Target, an ACT domain-containing protein from Leptospira: MIQFHYKENGGFYTVTLKTSETAPGTLHKMVKAMFFMGWEIVSGDIETIEEDGQFYSYDIFTLKSEETDSKIKASKLGVLMSSVFTDDFVLEEIIHHSSEIDLRNTFHLSADSRLEFEDVEFATRTKFSLEAPDRKGLLYFVTGVLKENGINIHSAKIRTDQTGNRAQDTFILSDTKGVGFAGTSLEDRVSRNILEISLNSSWK

Starting design, an 81-residue minibinder: DKEKLKKMTEKLISLAREAGFDDLAAQVRKKLQKDGEIDPKELMRFIIIALLRVDDDDKEAYKSLLKLFNDVQEFIEEMKK

Predicted structure:
């Protein structure tokens, strides 16, 4: 079940999502949908909450687009979110008709990007800190790598620096066993995948 | 019930043709003719595709399809009772 709400504030759209989908790849699907619908993610606050013994993802995004009136575009995002976790066919149709194309051939993470992994909460979690030039599709790319490696995202803060030019994102993660992975081969693989691989529609 | 689902399916065919989505309308018509009805979940899939194809400037087409989306969503939720 997904609850979706949006509110416009001066050309920005605050989007709130609450879903019982908390498996690895949940954030990636949301961000993929936003990217292919042509939204730029300005900021985000991703949390895992518990209500009545049930876990939920509770996510707040600030989005913008190049269009001055994006109300129908925001409504379309809500329509898409109602089905994205239960029907991959709809997401594939968006990709086929999107003006947002082919990250494999165009997205390159710059050499001045910084990744830091630190086990926290008694090694039950890993804090992953990313600093990189702020580019459309960065979060879609990064969350794709996390999904490919079965990494669970418990929370995240998606931010930019004071200049607005560099992403400063922080994620609280666990591996497939539900524990931290700093200093392990999994960290090495994630780091290489983020820094060395240009990815495109392979995350379908 | 089956009659309500058939009416909603025929409404989608009409709205898709009005919006210029003849390929989508034909696909839905073919499934309706073959099976006598369309699965509500599959009907919802076609409605979502139509909504996403509609030009952002065509507010009347979007509004009509969105109403149908909500109607089918309510139908699906009532089936869970």

The site is a largely helical face of the target, where hydrophobic Met37, Ile72, Val79, Phe89 and Ile94 mix with charged Glu67, Lys76 and Asp87. The binder meets it with helices 3 and 4 and the loop between them. All structures and binding effects here are computed, not measured. Each round edits the baseline, meaning the best design so far.

Round 1 combines D56Y and F69L. The binder's loop residue Asp56 forms a salt bridge with target Lys76, close to the like-charged Glu67, while Phe69 on helix 4 rests on target Val79. If tested, the pair is expected to come out far behind the baseline. Tyr56 lies against target Glu67, Lys73 and Lys76, and Leu69 hardly reaches Val79. The lost charge pair, the thinner packing or both could be responsible.

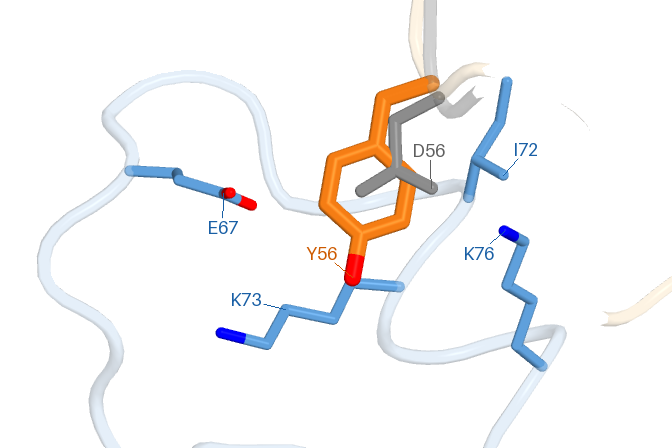
D56Y beside target Glu67, Lys73 and Lys76, with the old side chain gray, the new one orange and target residues blue. Only one of the repeated predictions is pictured each time, with dashes for its possible hydrogen bonds; some don't hold up in repeat predictions, and the text doesn't count them.

Round 2 pairs D56Y with I49F, replacing both the aspartate at target Lys76 and a helix 3 isoleucine that touches target Phe89. Predicted binding trails the baseline by a wide margin. The variant cannot be placed reliably on the target, so there are no contacts to interpret. D56Y is common to both rounds, but neither isolates it.

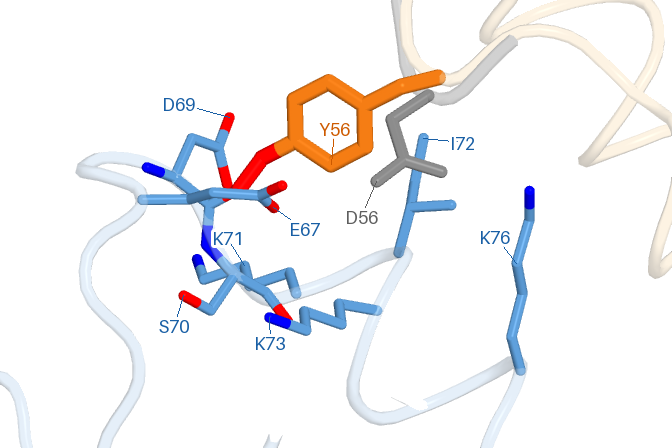
D56Y with target residues including Glu67, Ile72 and Lys76.

Round 3 makes R45I and I49Y on helix 3. Both original residues touch target Phe89, and Arg45 also pairs with target Asp87. Relative to the baseline, modelled binding deteriorates. Ile45 keeps the Phe89 contact without the salt bridge, and Tyr49 reaches target His97 and Ser98, hydrogen bonding to the His97 backbone. These gains may not repay the lost charge pair and the loss of packing on target Val79 and Ile94 by binder Ile48 and Leu52.

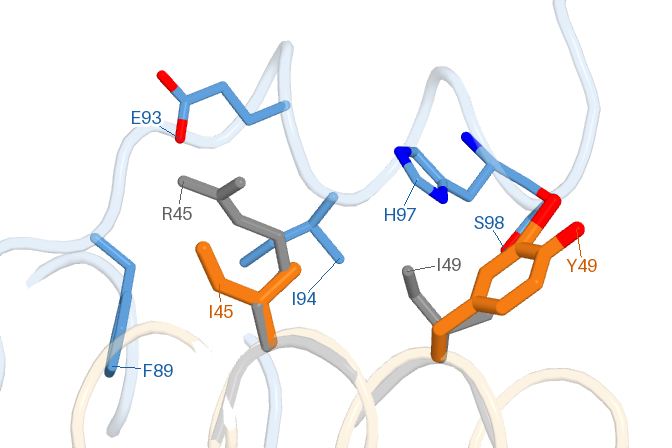
R45I and I49Y near target Phe89, His97 and Ser98, with the old binder laid onto the new pose.

Round 4 tries L51I and E77R. Binder Leu51, on helix 3, sits against target Val79, whereas Glu77 on helix 4 has no lasting partner. The prediction puts this variant behind the baseline. Ile51 still meets Val79 and Arg77 finds no steady contact, so the contacts leave the drop unexplained.

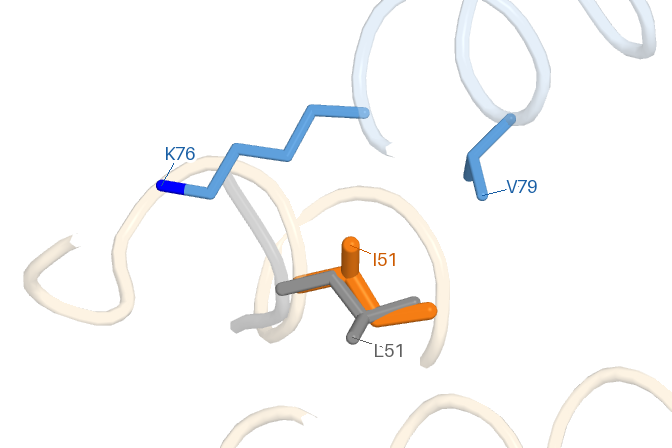
L51I beside target Lys76 and Val79.

Round 5 edits the binder's loop with V54A and D56G. Both positions hold target Lys76, Val54 through a backbone hydrogen bond and Asp56 through its charge. Computed binding falls far short of the baseline, and no dependable pose emerges. Glycine removes the charge and adds flexibility, which could unsettle the loop, though the alanine may also contribute.

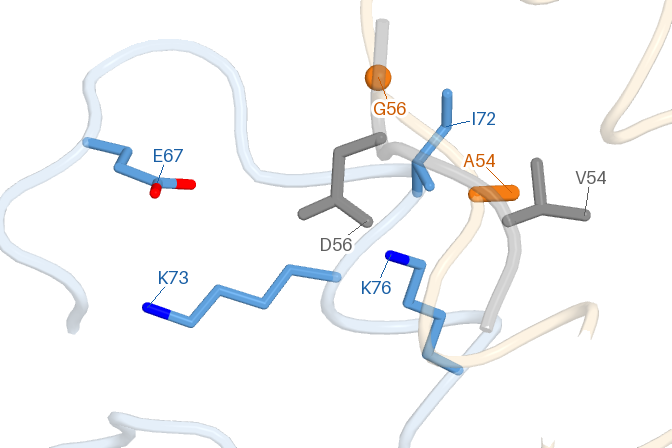
V54A and D56G near target Glu67, Ile72 and Lys76.

Round 6 makes the single edit I76R, at a helix 4 position with no steady target contact. Predicted binding improves, and I76R enters the baseline. Binder Arg76 forms a salt bridge with target Asp87, while binder Lys41 gains contacts with Asp87 and Phe89, including a hydrogen bond to the Asp87 backbone. The long, positive side chain apparently reaches an acid that isoleucine cannot use.

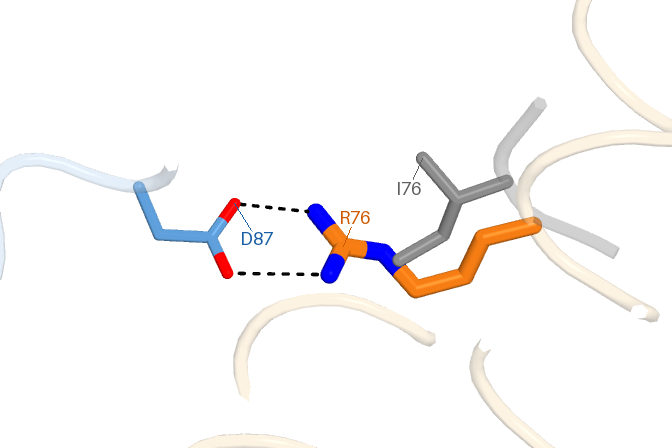
I76R and target Asp87.

Round 7 tries D56H alone, replacing the loop aspartate that lies near target Glu67 and pairs with target Lys76. In a test, it would be expected to finish behind the baseline. His56 touches target Lys73 but makes no salt bridge. This suggests that the attraction to Lys76 is worth more than relief from the repulsion with Glu67.

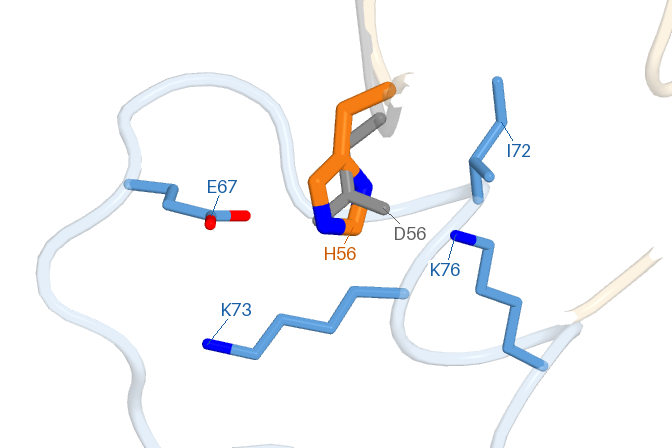
D56H among target Glu67, Ile72, Lys73 and Lys76.

Round 8 combines L52K and R76Y. Leu52 on helix 3 nestles among target Met37, Lys76, Ile94 and Ile95, and binder Arg76 pairs with target Asp87. The variant's modelled binding lags far behind the baseline, with no trustworthy placement. Putting a charge in a mostly hydrophobic pocket is probably costly, as is giving up a salt bridge, but the effects cannot be separated.

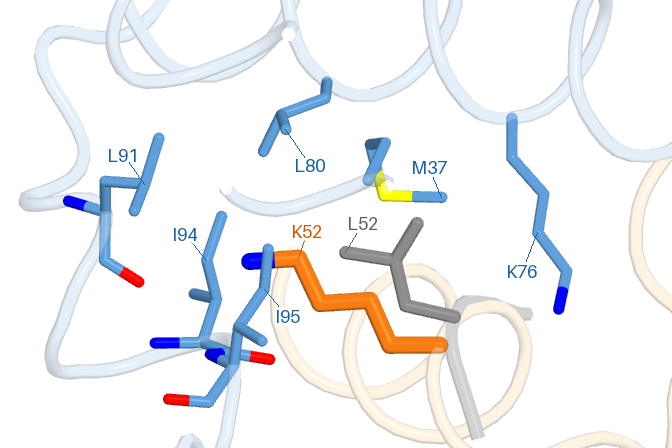
L52K near target Met37, Leu80 and Ile94, with the variant laid onto the earlier design's pose.

Round 9 makes K41Q and L52W on helix 3. Lys41 contacts target Asp87 and Phe89, and Leu52 occupies the pocket by target Met37. Against the baseline, computed binding deteriorates sharply. The pose is too uncertain to read. Tryptophan may be too bulky for the pocket, and glutamine removes a positive charge near Asp87.

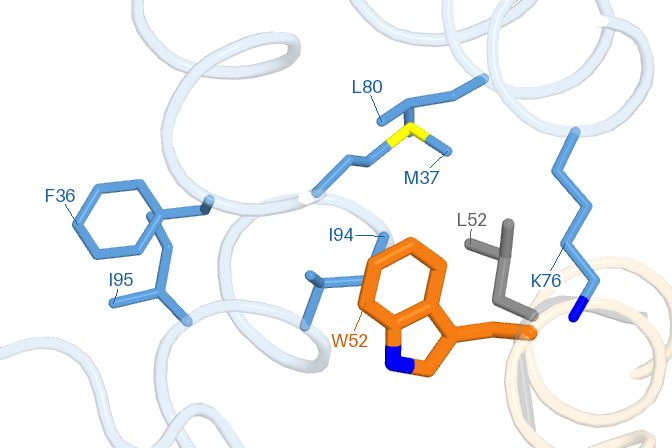
L52W with target Phe36, Met37, Leu80 and Ile94.

Round 10 brings L66Q and R76K to helix 4. Leu66 only grazes target Ser75 and Val79, while Arg76 holds target Asp87. The pair is predicted to land far behind the baseline. Gln66 hydrogen bonds to Ser75, but the new lysine has no steady partner, and binder Lys41 loses its bond to the Asp87 backbone. Lysine may lack arginine's reach and geometry, although a polar residue at 66 could also disturb the binder's own packing.

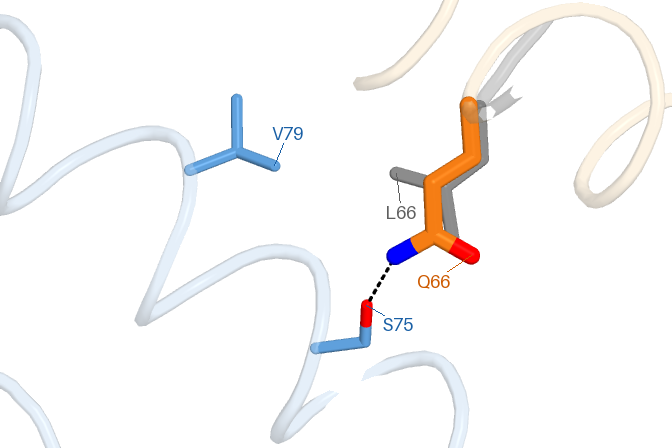
L66Q beside target Ser75 and Val79.

Round 11 tries R45F and I49V. In the current baseline, binder Arg45 touches target Phe89 and hydrogen bonds to the Glu93 backbone, and binder Ile49 touches target Ile94. Predicted binding surpasses the baseline, so both edits are carried forward. Phe45 lies against target Phe89, Glu93, Ile94 and His97, Val49 meets His97, and binder Arg53 gains a hydrogen bond to the His97 backbone. An aromatic ring with a smaller neighbor plausibly covers this patch better, especially with binder Arg76 now serving Asp87.

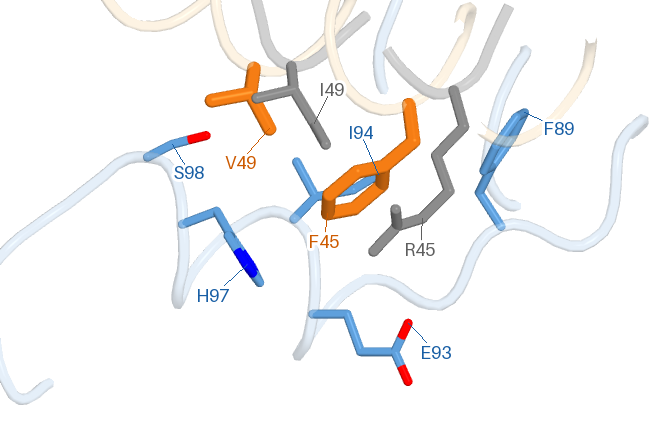
R45F and I49V against target Phe89, Glu93, Ile94 and His97.

Round 12 pairs L52W with D55W. Binder Leu52 now contacts target Met37, Lys76 and Ser98, while Asp55 in the binder's loop just brushes Lys76. Relative to the baseline, modelled binding worsens greatly. Trp52 keeps Met37 and Lys76 and adds target Leu80, Ile94 and Ile95, whereas Trp55 finds no stable contact. The added contacts do not explain the decline; crowding at 52 or the loss of an acid near Lys76 might.

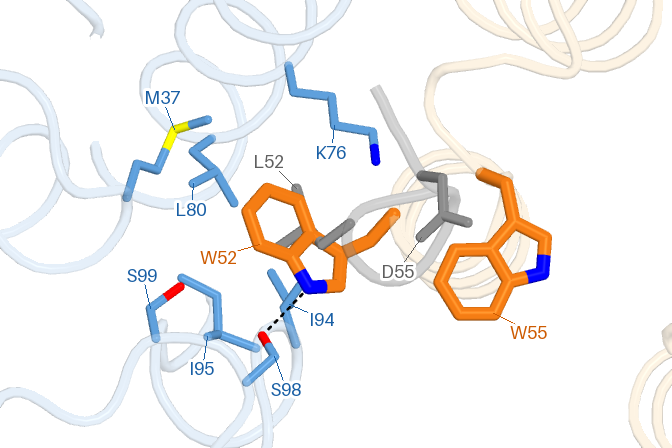
L52W and D55W near target Met37, Lys76, Leu80 and Ile95.

Round 13 combines K41E and K59A. Binder Lys41 leans on target Phe89, and Lys59 on helix 4 touches target Ile72 and pairs with target Asp69. The variant is expected to come out about level with the baseline, and it is not carried forward. Glu41 and Ala59 only skim Phe89 and Ile72, respectively. The lysine side chains may add little, as is common for flexible, exposed residues.

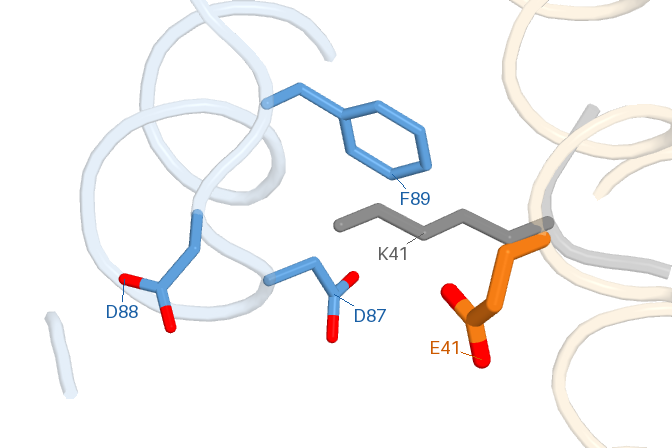
K41E beside target Asp87, Asp88 and Phe89.

Round 14 makes I48V and F69W. Ile48 on helix 3 touches target Phe89 and Ile94, and binder Phe69 sits on target Val79. Computed binding exceeds that of the baseline, and both edits are kept. Val48 contacts target Val79, Ser83 and Ile94, while Trp69 covers Val79 and extends to target Ser82. Trimming one side chain while enlarging the other may improve the fit around Val79, though neither edit is tried alone.

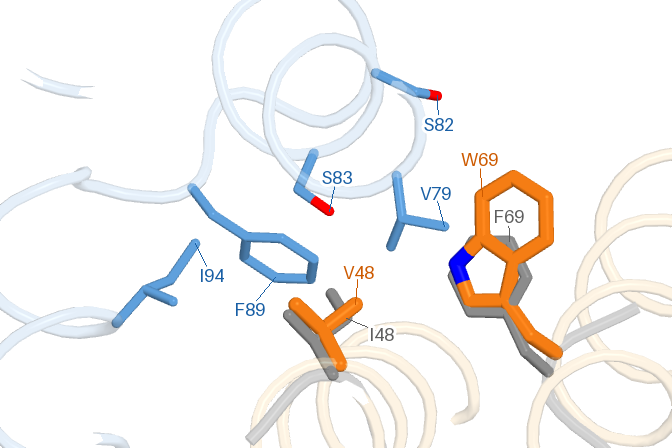
I48V and F69W around target Val79, Ser82, Ser83 and Ile94.

Round 15 tries L51W, replacing a binder leucine that rests on target Val79. Compared with the baseline, predicted binding drops steeply. Trp51 still touches Val79, but binder Val48 loses its hold on target Val79, Ser83 and Ile94. The large ring likely props helix 3 away from the surface.

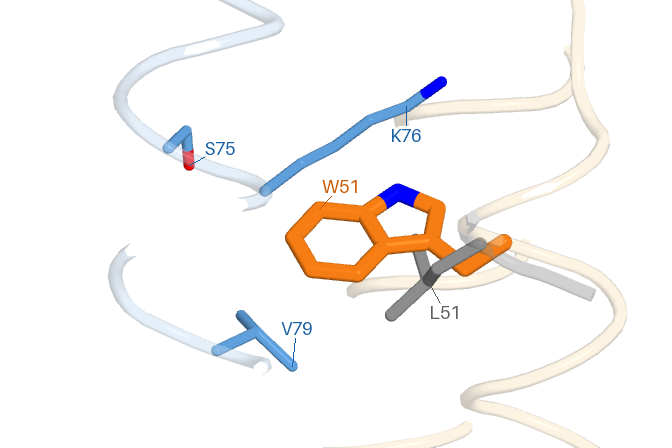
L51W beside target Ser75, Lys76 and Val79.

Round 16 makes V48Y, where the binder's valine meets target Val79, Ser83 and Ile94. The prediction places it far behind the baseline. Tyr48 reaches target Met37, Val79, Leu80, Val90 and Ile94 and hydrogen bonds to the target's Lys76 backbone. However, the pose shifts: binder Met44 and Phe45 leave target Phe89, and binder Lys41 loses its bond to target Asp87. Tyrosine seems to win its contacts at its neighbors' expense.

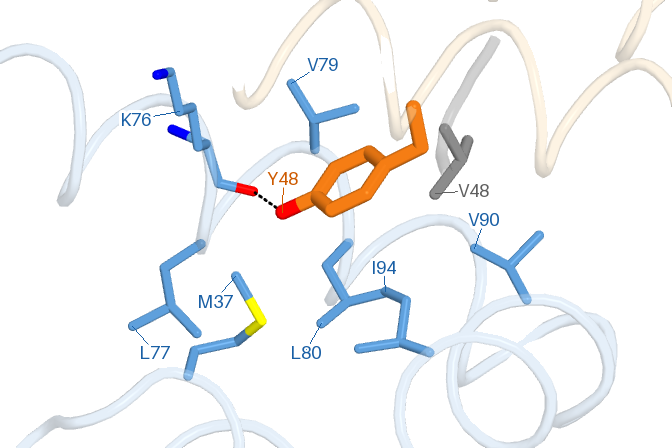
V48Y among target Met37, Lys76, Val79, Leu80 and Ile94.

The best design overall comes from round 14. It carries R45F, I48V, I49V, F69W and I76R, and is predicted to bind far better than the start, with a confidently modelled interface.

Final design: DKEKLKKMTEKLISLAREAGFDDLAAQVRKKLQKDGEIDPKELMFFIVVALLRVDDDDKEAYKSLLKLWNDVQEFREEMKK

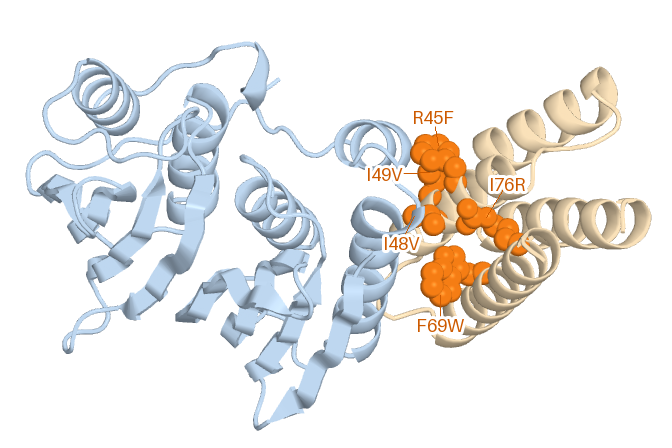
The final complex, with the target pale blue, the binder pale orange and side chains that differ from the start as orange spheres.

The predictions favor a hydrophobic center of modest side chains, with binder Val48, Leu51 and Leu52 over target Met37, Val79 and Ile94. Aromatic rings suit its flanks: binder Phe45, alongside a small Val49, covers target Phe89 and His97, and binder Trp69, introduced with Val48, covers target Val79 and Ser82. Binder Tyr62, never edited, lies on target Ile72, Ser75 and Lys76. Around this center they favor complementary charges, namely an aspartate at binder position 56 for target Lys76 and an arginine at binder position 76 for target Asp87. The binder's lysines at 41 and 59 appear more replaceable.

The predictions disfavor large rings at 48 and 51 and loss of the acid at 56. Variants with lysine or tryptophan at 52, or with Arg76 replaced, also fare poorly, though always alongside another edit. Extra contacts from one bulky residue appear to be a poor trade when they displace the rest of the interface.